# Sequence changes in a minibinder against a cupin domain-containing protein

Target, a cupin domain-containing protein: MVEPVNLKEHIEYSTGSVVSRTLKENRAGTITLFAFDAGQGLSEHSAPFDAVVQVIDGEGRFIIGGEEHDLKSGQLIIMPANVPHAVRAKQKFKMLLTMLRA

Starting minibinder: GQIFEFSVKDYNGEEYDVKAEAIQLSEKEILLFVKVTKDGKEGTFNARLVLDDDGDVDTIANNPDIEKSELGISFVVVERTAKRVAEEIKNQ

Predicted complex (target, then binder):
């Protein structure tokens, strides 16, 4: 049965952790929720896909190609394929990540 | 706990050797203690998995080491490790 979800409520923070929940995965890409406790993040890496990030709760820092971008709830940024990027949480925040296989 | 050994690839096709100890906390909750190696370098992570009704991974809570990892462990390696362990448990 198809049910709408409230994105902020569909994933919960966990102390000292990064929490992830994959909502959809197929050959066209992935849709994944993340919840970061303060001080957490994702280490610098690159992928051969564009990654669309939407911050849905709080504020997160995104380092893309060595440039820092602070995003708050309601903002979107695209991390281009093959450009190194990292995620940092000074405060706890949640994001929706859509990876586009391209 | 049960020990699993396998390899996983990251998004760039780089291969990592994984040794995972799984402790089943309940029907739908698994605790993982994982050692990852590549080219003689090691990293570790712990994760708590919650499974859905089909036995597939629903959520992963892990403690990433952003600054002091001898081997950088990307999220896709964590996710693929978790999914592989859950799949092997489901097929027992």
């Amino acid at each position: 049965m198809v049910e709408p979800v409230n994105l902020k409520e569909h994933i919960e923070y966990s102390t000292g952790s990064v929490v992830s929940r994959t909502l959809k995965e197929n050959r066209a890409g992935t849709i994944t929720l993340f919840a970061f406790d303060a001080g957490q993040g994702l280490s610098e890496h690159s992928a051969p896909f564009d990654a669309v990030v939407q911050v849905i709760d709080g504020e997160g820092r995104f380092i893309i190609g060595g440039e820092e971008h602070d995003l708050k709830s309601g903002q979107l940024i695209i991390m281009p394929a093959n450009v190194p990027h990292a995620v940092r949480a000074k405060q706890k925040f949640k994001m929706l990540l859509t990876m586009l296989r391209a | 706990g049960q020990i699993f050994e396998f390899s996983v690839k990251d998004y760039n096709g780089e291969e990592y050797d994984v040794k995972a100890e799984a402790i089943q906390l309940s029907e739908k909750e698994i605790l993982l203690f994982v050692k990852v190696t590549k080219d003689g370098k090691e990293g570790t992570f712990n994760a708590r998995l919650v499974l859905d009704d089909d036995g597939d991974v629903d959520t992963i809570a892990n403690n990433p080491d952003i600054e002091k990892s001898e081997l950088g462990i990307s999220f896709v390696v964590v996710e693929r490790t978790a999914k592989r362990v859950a799949e092997e448990i489901k097929n027992q």

All structures and binding changes come from computational modelling of the interface, and none is measured.

(1) The first candidate carries R48L in binder strand 4 and I60V in strand 5. In the starting design, the initial reference, R48 grazes target S14 and I60 forms a backbone hydrogen bond with target S20. What follows for predicted binding is a large impairment. L48 has no stable target contact, while V60 keeps the bond. These small differences do not explain the loss, and the reference stands.

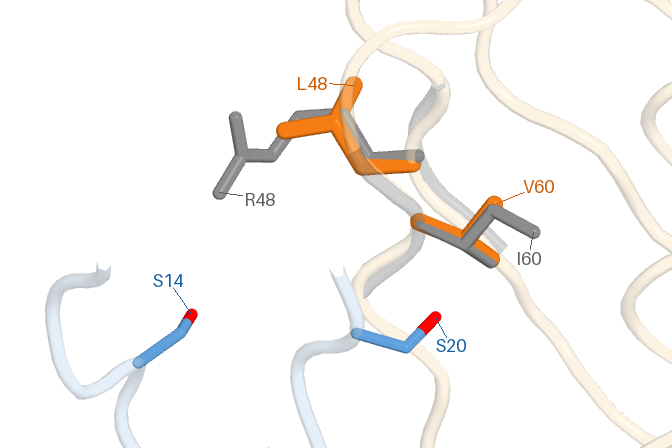
Binder changes R48L and I60V near target S14 and S20, with old side chains gray, new ones orange and target residues blue. In every panel, a dashed line is a polar contact in that particular model; only those that persist from model to model count as bonds in the text.

(2) D58W replaces a strand 5 aspartate that forms a salt bridge with target R21. The prediction is a far worse binder, and the change is dropped. W58 cannot be placed reliably, so its contacts are unknown. The bulky ring may not fit beside R21.

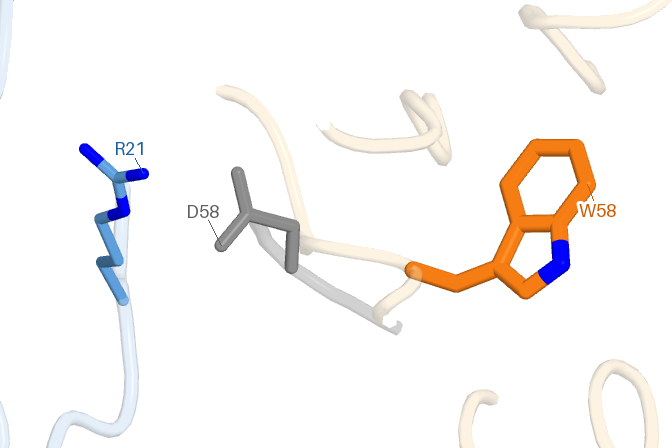
Binder change D58W, overlaid on the reference pose, beside target R21.

(3) P64K changes a loop proline lying against target V18, and F75I a helix 1 phenylalanine resting on target S20 and F34. With both, the binder is expected to hold the target much less firmly, and neither is kept. K64 finds no lasting partner, I75 meets target F34 and L42 but leaves S20, and binder E79 loses its hydrogen bond to target T22. A branched side chain may substitute poorly for the flat ring, though either change could be responsible.

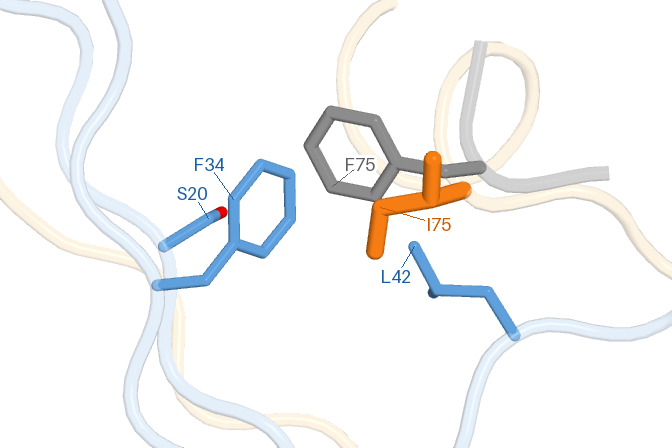
Binder change F75I among target S20, F34 and L42.

(4) I66M alters a loop residue that brushes target S43 and R88, while F75L replaces the ring on target S20 and F34. The model indicates severely impaired binding, so the reference stays. M66 makes no consistent contact, and L75 trades S20 for target L42, as isoleucine does. The repetition suggests that hydrophobicity alone is insufficient at position 75.

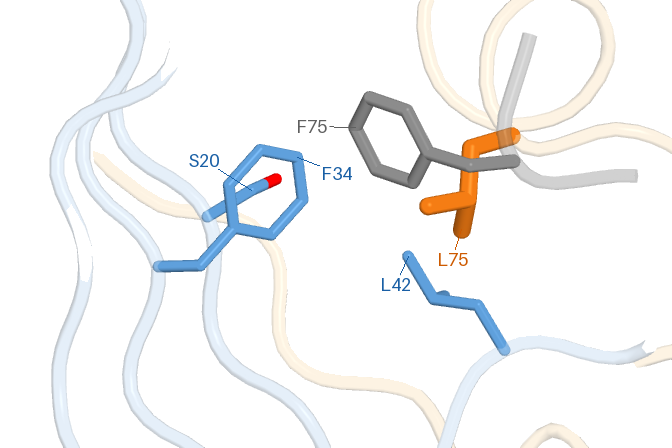
Binder change F75L with target S20, F34 and L42.

(5) R48K shortens the strand 4 side chain that grazes target S14, preserving its positive charge. Carrying it, the binder is about level with the reference in predicted binding, and the change is not adopted. K48 has no regular target contact, so the touch on S14 appears dispensable. The loss in candidate 1 more likely reflects I60V or an uncharged leucine at position 48.

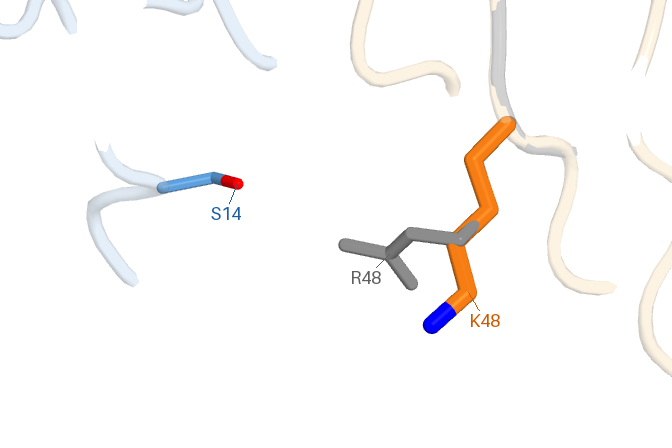
Binder change R48K near target S14.

(6) P64M puts methionine in place of the loop proline on target V18. As a result, predicted affinity is gained, and this candidate becomes the reference. M64 gives up V18 and only skims target Q40, which does not account for the gain. Removing proline's backbone constraint may let the loop settle more favorably.

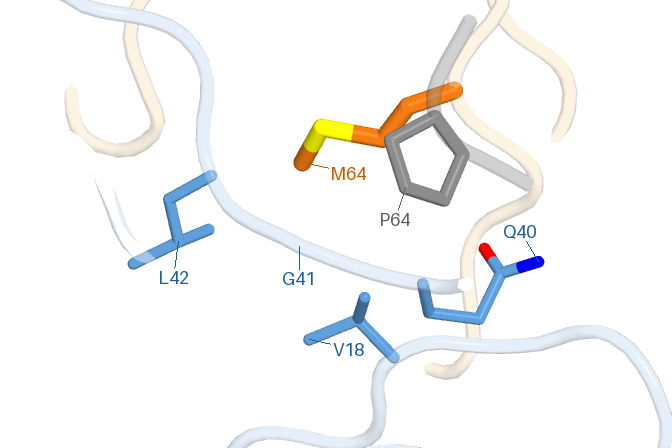
Binder change P64M with target V18, Q40, G41 and L42.

(7) The binder is changed by T59W, at a strand 5 position that leans on target R21. What follows for computed binding is essentially no net effect, and T59 is retained. W59 covers target V19 as well as R21, but the broader contact apparently adds little.

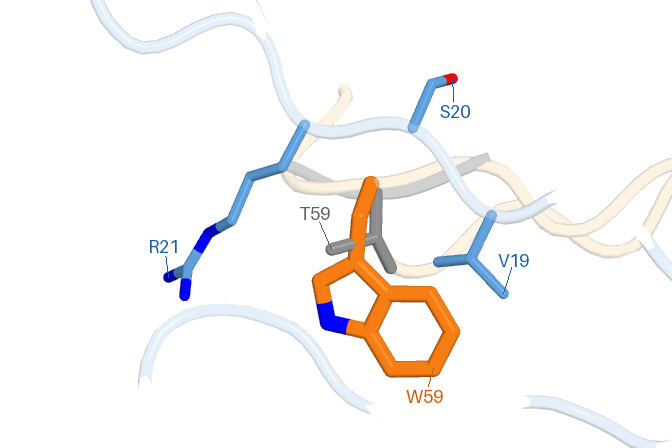
Binder change T59W alongside target V19, S20 and R21.

(8) K19Y affects a strand 2 residue without stable target contact, and M64E replaces the methionine skimming target Q40. The prediction is no appreciable change in binding, leaving the reference in place. Y19 likewise has no partner, and E64 lightly touches target S43. Position 64 thus seems not to require a hydrophobic side chain.

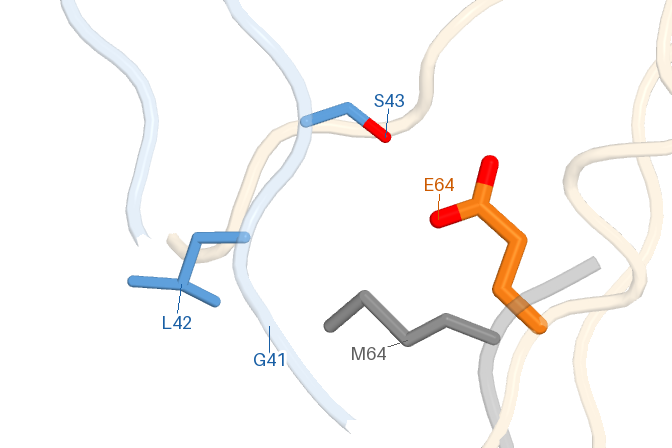
Binder change M64E near target G41, L42 and S43.

(9) I66T and E67Y alter adjacent loop residues, of which I66 brushes target S43 and E67 has no persistent contact. With this pair, the modelled binder holds the target far less firmly, and both are discarded. Y67 lies against S43, while T66 disengages. The new aromatic contact may fail to make up for the lost isoleucine, but the two effects are not separated.

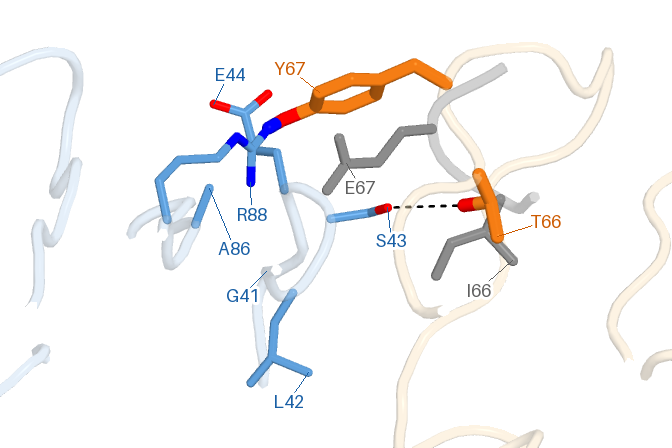
Binder changes I66T and E67Y with target G41, L42, S43 and R88.

(10) D58S puts a small, neutral residue in place of the aspartate paired with target R21. The model indicates virtually unaltered binding, and D58 stays. S58 makes only marginal contact with target S20 and R21. The salt bridge therefore seems to contribute little, which points to bulk as the problem with D58W.

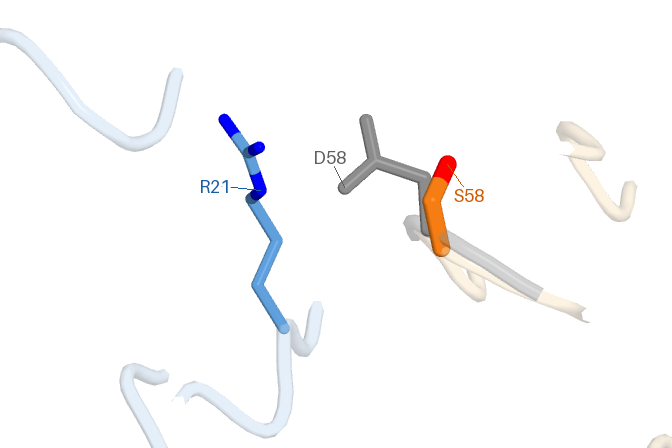
Binder change D58S beside target R21.

(11) G1P changes the binder's N-terminal residue, which does not engage the target, and M64K replaces the methionine near target Q40. Carrying both, the binder is impaired in predicted binding, and the reference is kept. Neither new residue makes a stable contact. Lysine at position 64 also appears in candidate 3 and may be unfavorable, although it is never tested alone.

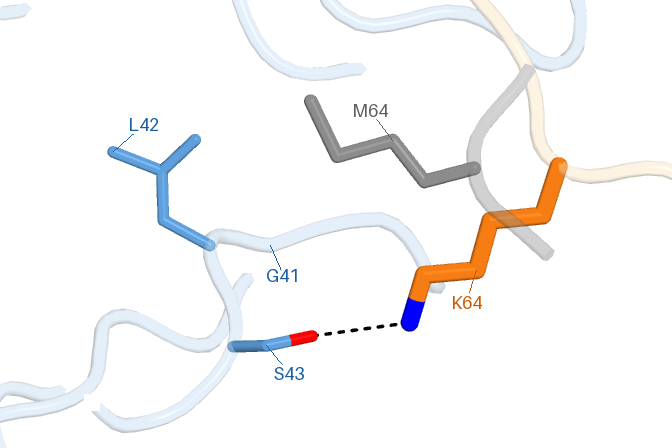
Binder change M64K near target G41, L42 and S43.

(12) D58E lengthens the acid paired with target R21, and F75L again removes the ring from target S20 and F34. As a result, much predicted affinity is lost, and the candidate is set aside. E58 keeps the salt bridge and also lies along R21, whereas L75 again exchanges S20 for target L42. Position 75 is the likelier cause, given candidates 3 and 4.

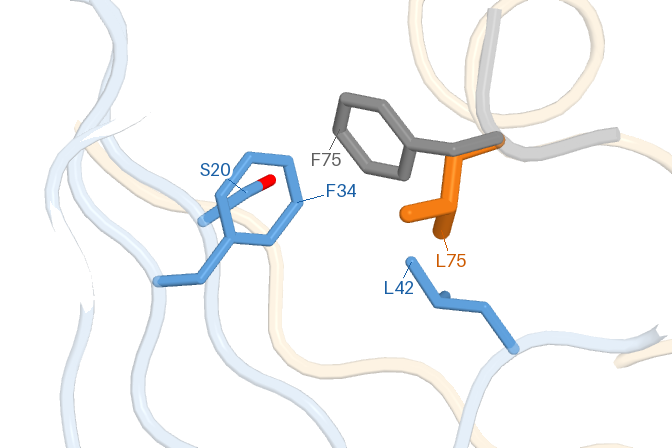
Binder change F75L against target S20, F34 and L42.

(13) The binder is changed by S74P, at a loop position against target H45, and E79R in helix 1, where glutamate hydrogen-bonds to target T22 but sits near the like-charged target E25. What follows for predicted binding is enhancement, and both changes enter the reference. P74 stays on H45, and binder F75 additionally reaches target L42. R79 keeps the hydrogen bond, rests against T22 and forms a salt bridge with E25. Relief of charge repulsion is a plausible reason, though proline may also help by stiffening the loop.

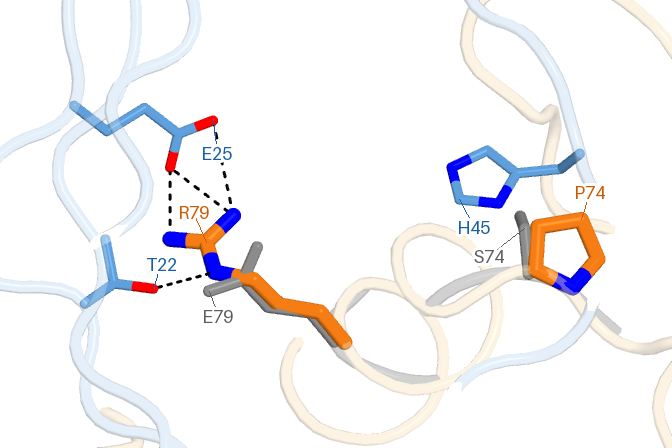
Binder changes S74P and E79R with target T22, E25 and H45.

(14) I73S replaces a loop residue in light contact with target S43, and F75Q the ring now lying on target S20, F34 and L42. The prediction is a much worse binder, and neither change is retained. S73 still grazes S43, and Q75 keeps F34 and L42 but not S20. Binder P74 and I66 leave target H45 and L42, respectively, while I66 gains target R88 and binder M64 a backbone hydrogen bond to target Q40. A polar amide probably suits the largely hydrophobic patch poorly, though the shifted loop contacts may contribute.

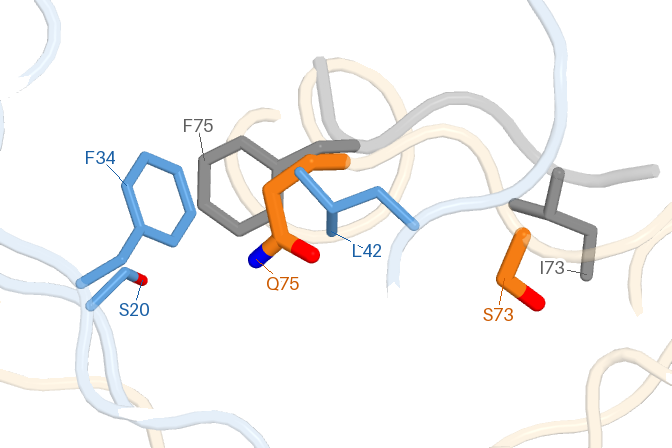
Binder changes I73S and F75Q with target S20, F34 and L42.

(15) N62F changes a strand 5 residue whose backbone pairs with that of target V18, and K83R a helix 1 lysine salt-bridged to target E25. With these, the binder is expected to hold the target more firmly, and it becomes the reference. F62 preserves the pairing and lays its ring on V18 and target L42, while R83 maintains the salt bridge. Binder R79 gains a hydrogen bond to target T32 but loses its bridge to E25, and binder F75 leaves L42. Added hydrophobic burial may explain the gain, but neither change is isolated.

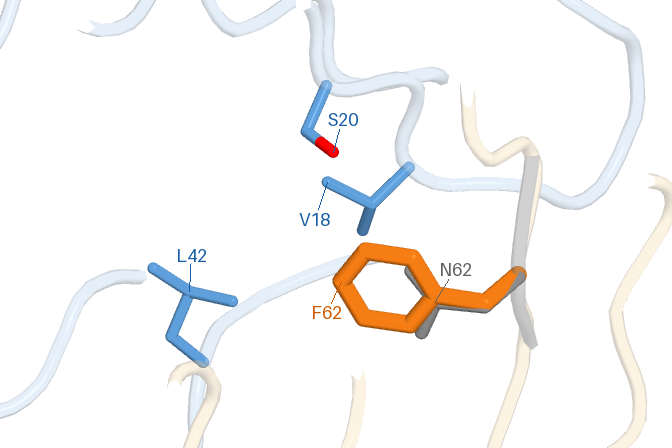
Binder change N62F among target V18, S20 and L42.

(16) F62R replaces the ring on target V18 and L42, and R83A truncates the partner of target E25. The model indicates strongly impaired binding, so the reference stands. R62 retains both the pairing and the side-chain contact with V18 and hydrogen-bonds to the backbone of target G41, but loses L42. A83 has no lasting contact, and binder R79 bridges to E25 at the expense of its bonds to target T22 and T32. Both the lost hydrophobic cover and the disrupted polar network may matter.

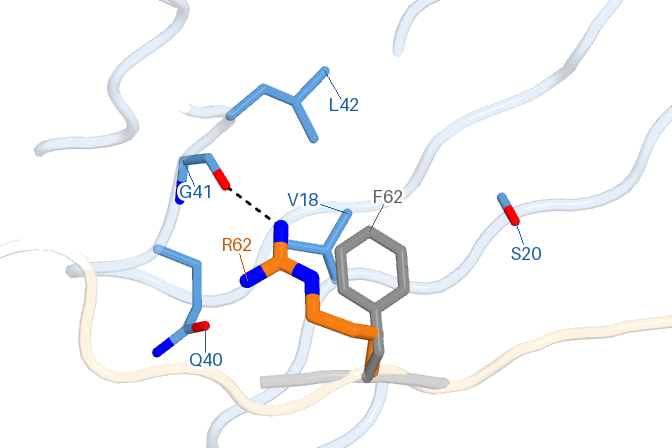
Binder change F62R with target V18, G41 and L42.

The best design overall is candidate 15, which carries N62F, P64M, S74P, E79R and K83R. It is predicted to bind far better than the starting design, and its interface is modelled with confidence.

Final sequence: GQIFEFSVKDYNGEEYDVKAEAIQLSEKEILLFVKVTKDGKEGTFNARLVLDDDGDVDTIAFNMDIEKSELGIPFVVVRRTARRVAEEIKNQ

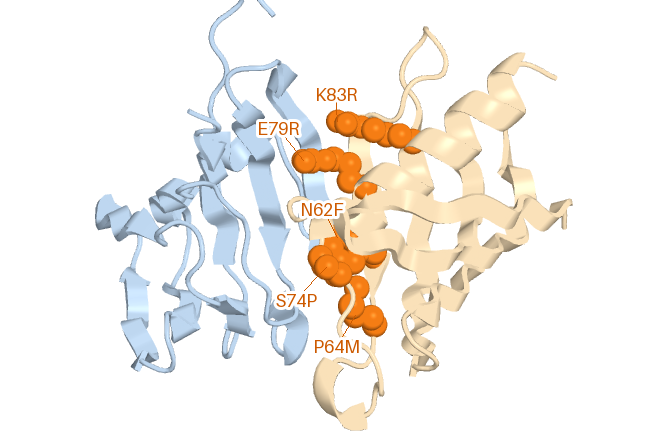
The final complex, with the target pale blue, the binder pale orange and side chains differing from the start as orange spheres.

The predictions favor a binder strand that pairs, through the backbones of positions 60 and 62, with target S20 and V18. Around it they favor phenylalanine at 62 on target V18 and L42, phenylalanine at 75 on target S20 and F34, isoleucine at 66 along target G41 to S43, and proline at 74 on target H45. Long, basic side chains at 79 and 83 suit the polar patch of target T22, T32 and E25. Binder Y11, against target A47, F49 and M99, and binder N12, bonded to the backbone of target S46, also support the interface but are not varied.

Among binder positions, 58 accepts aspartate or serine, 59 threonine or tryptophan, and 64 methionine or, apparently, glutamate. The predictions argue against tryptophan at 58 and proline at 64. Less certainly, because the evidence comes from paired changes, they disfavor aliphatic or polar replacements for F75, replacing I66, lysine at 64, an acid facing target E25, and the combinations R48L with I60V and F62R with R83A.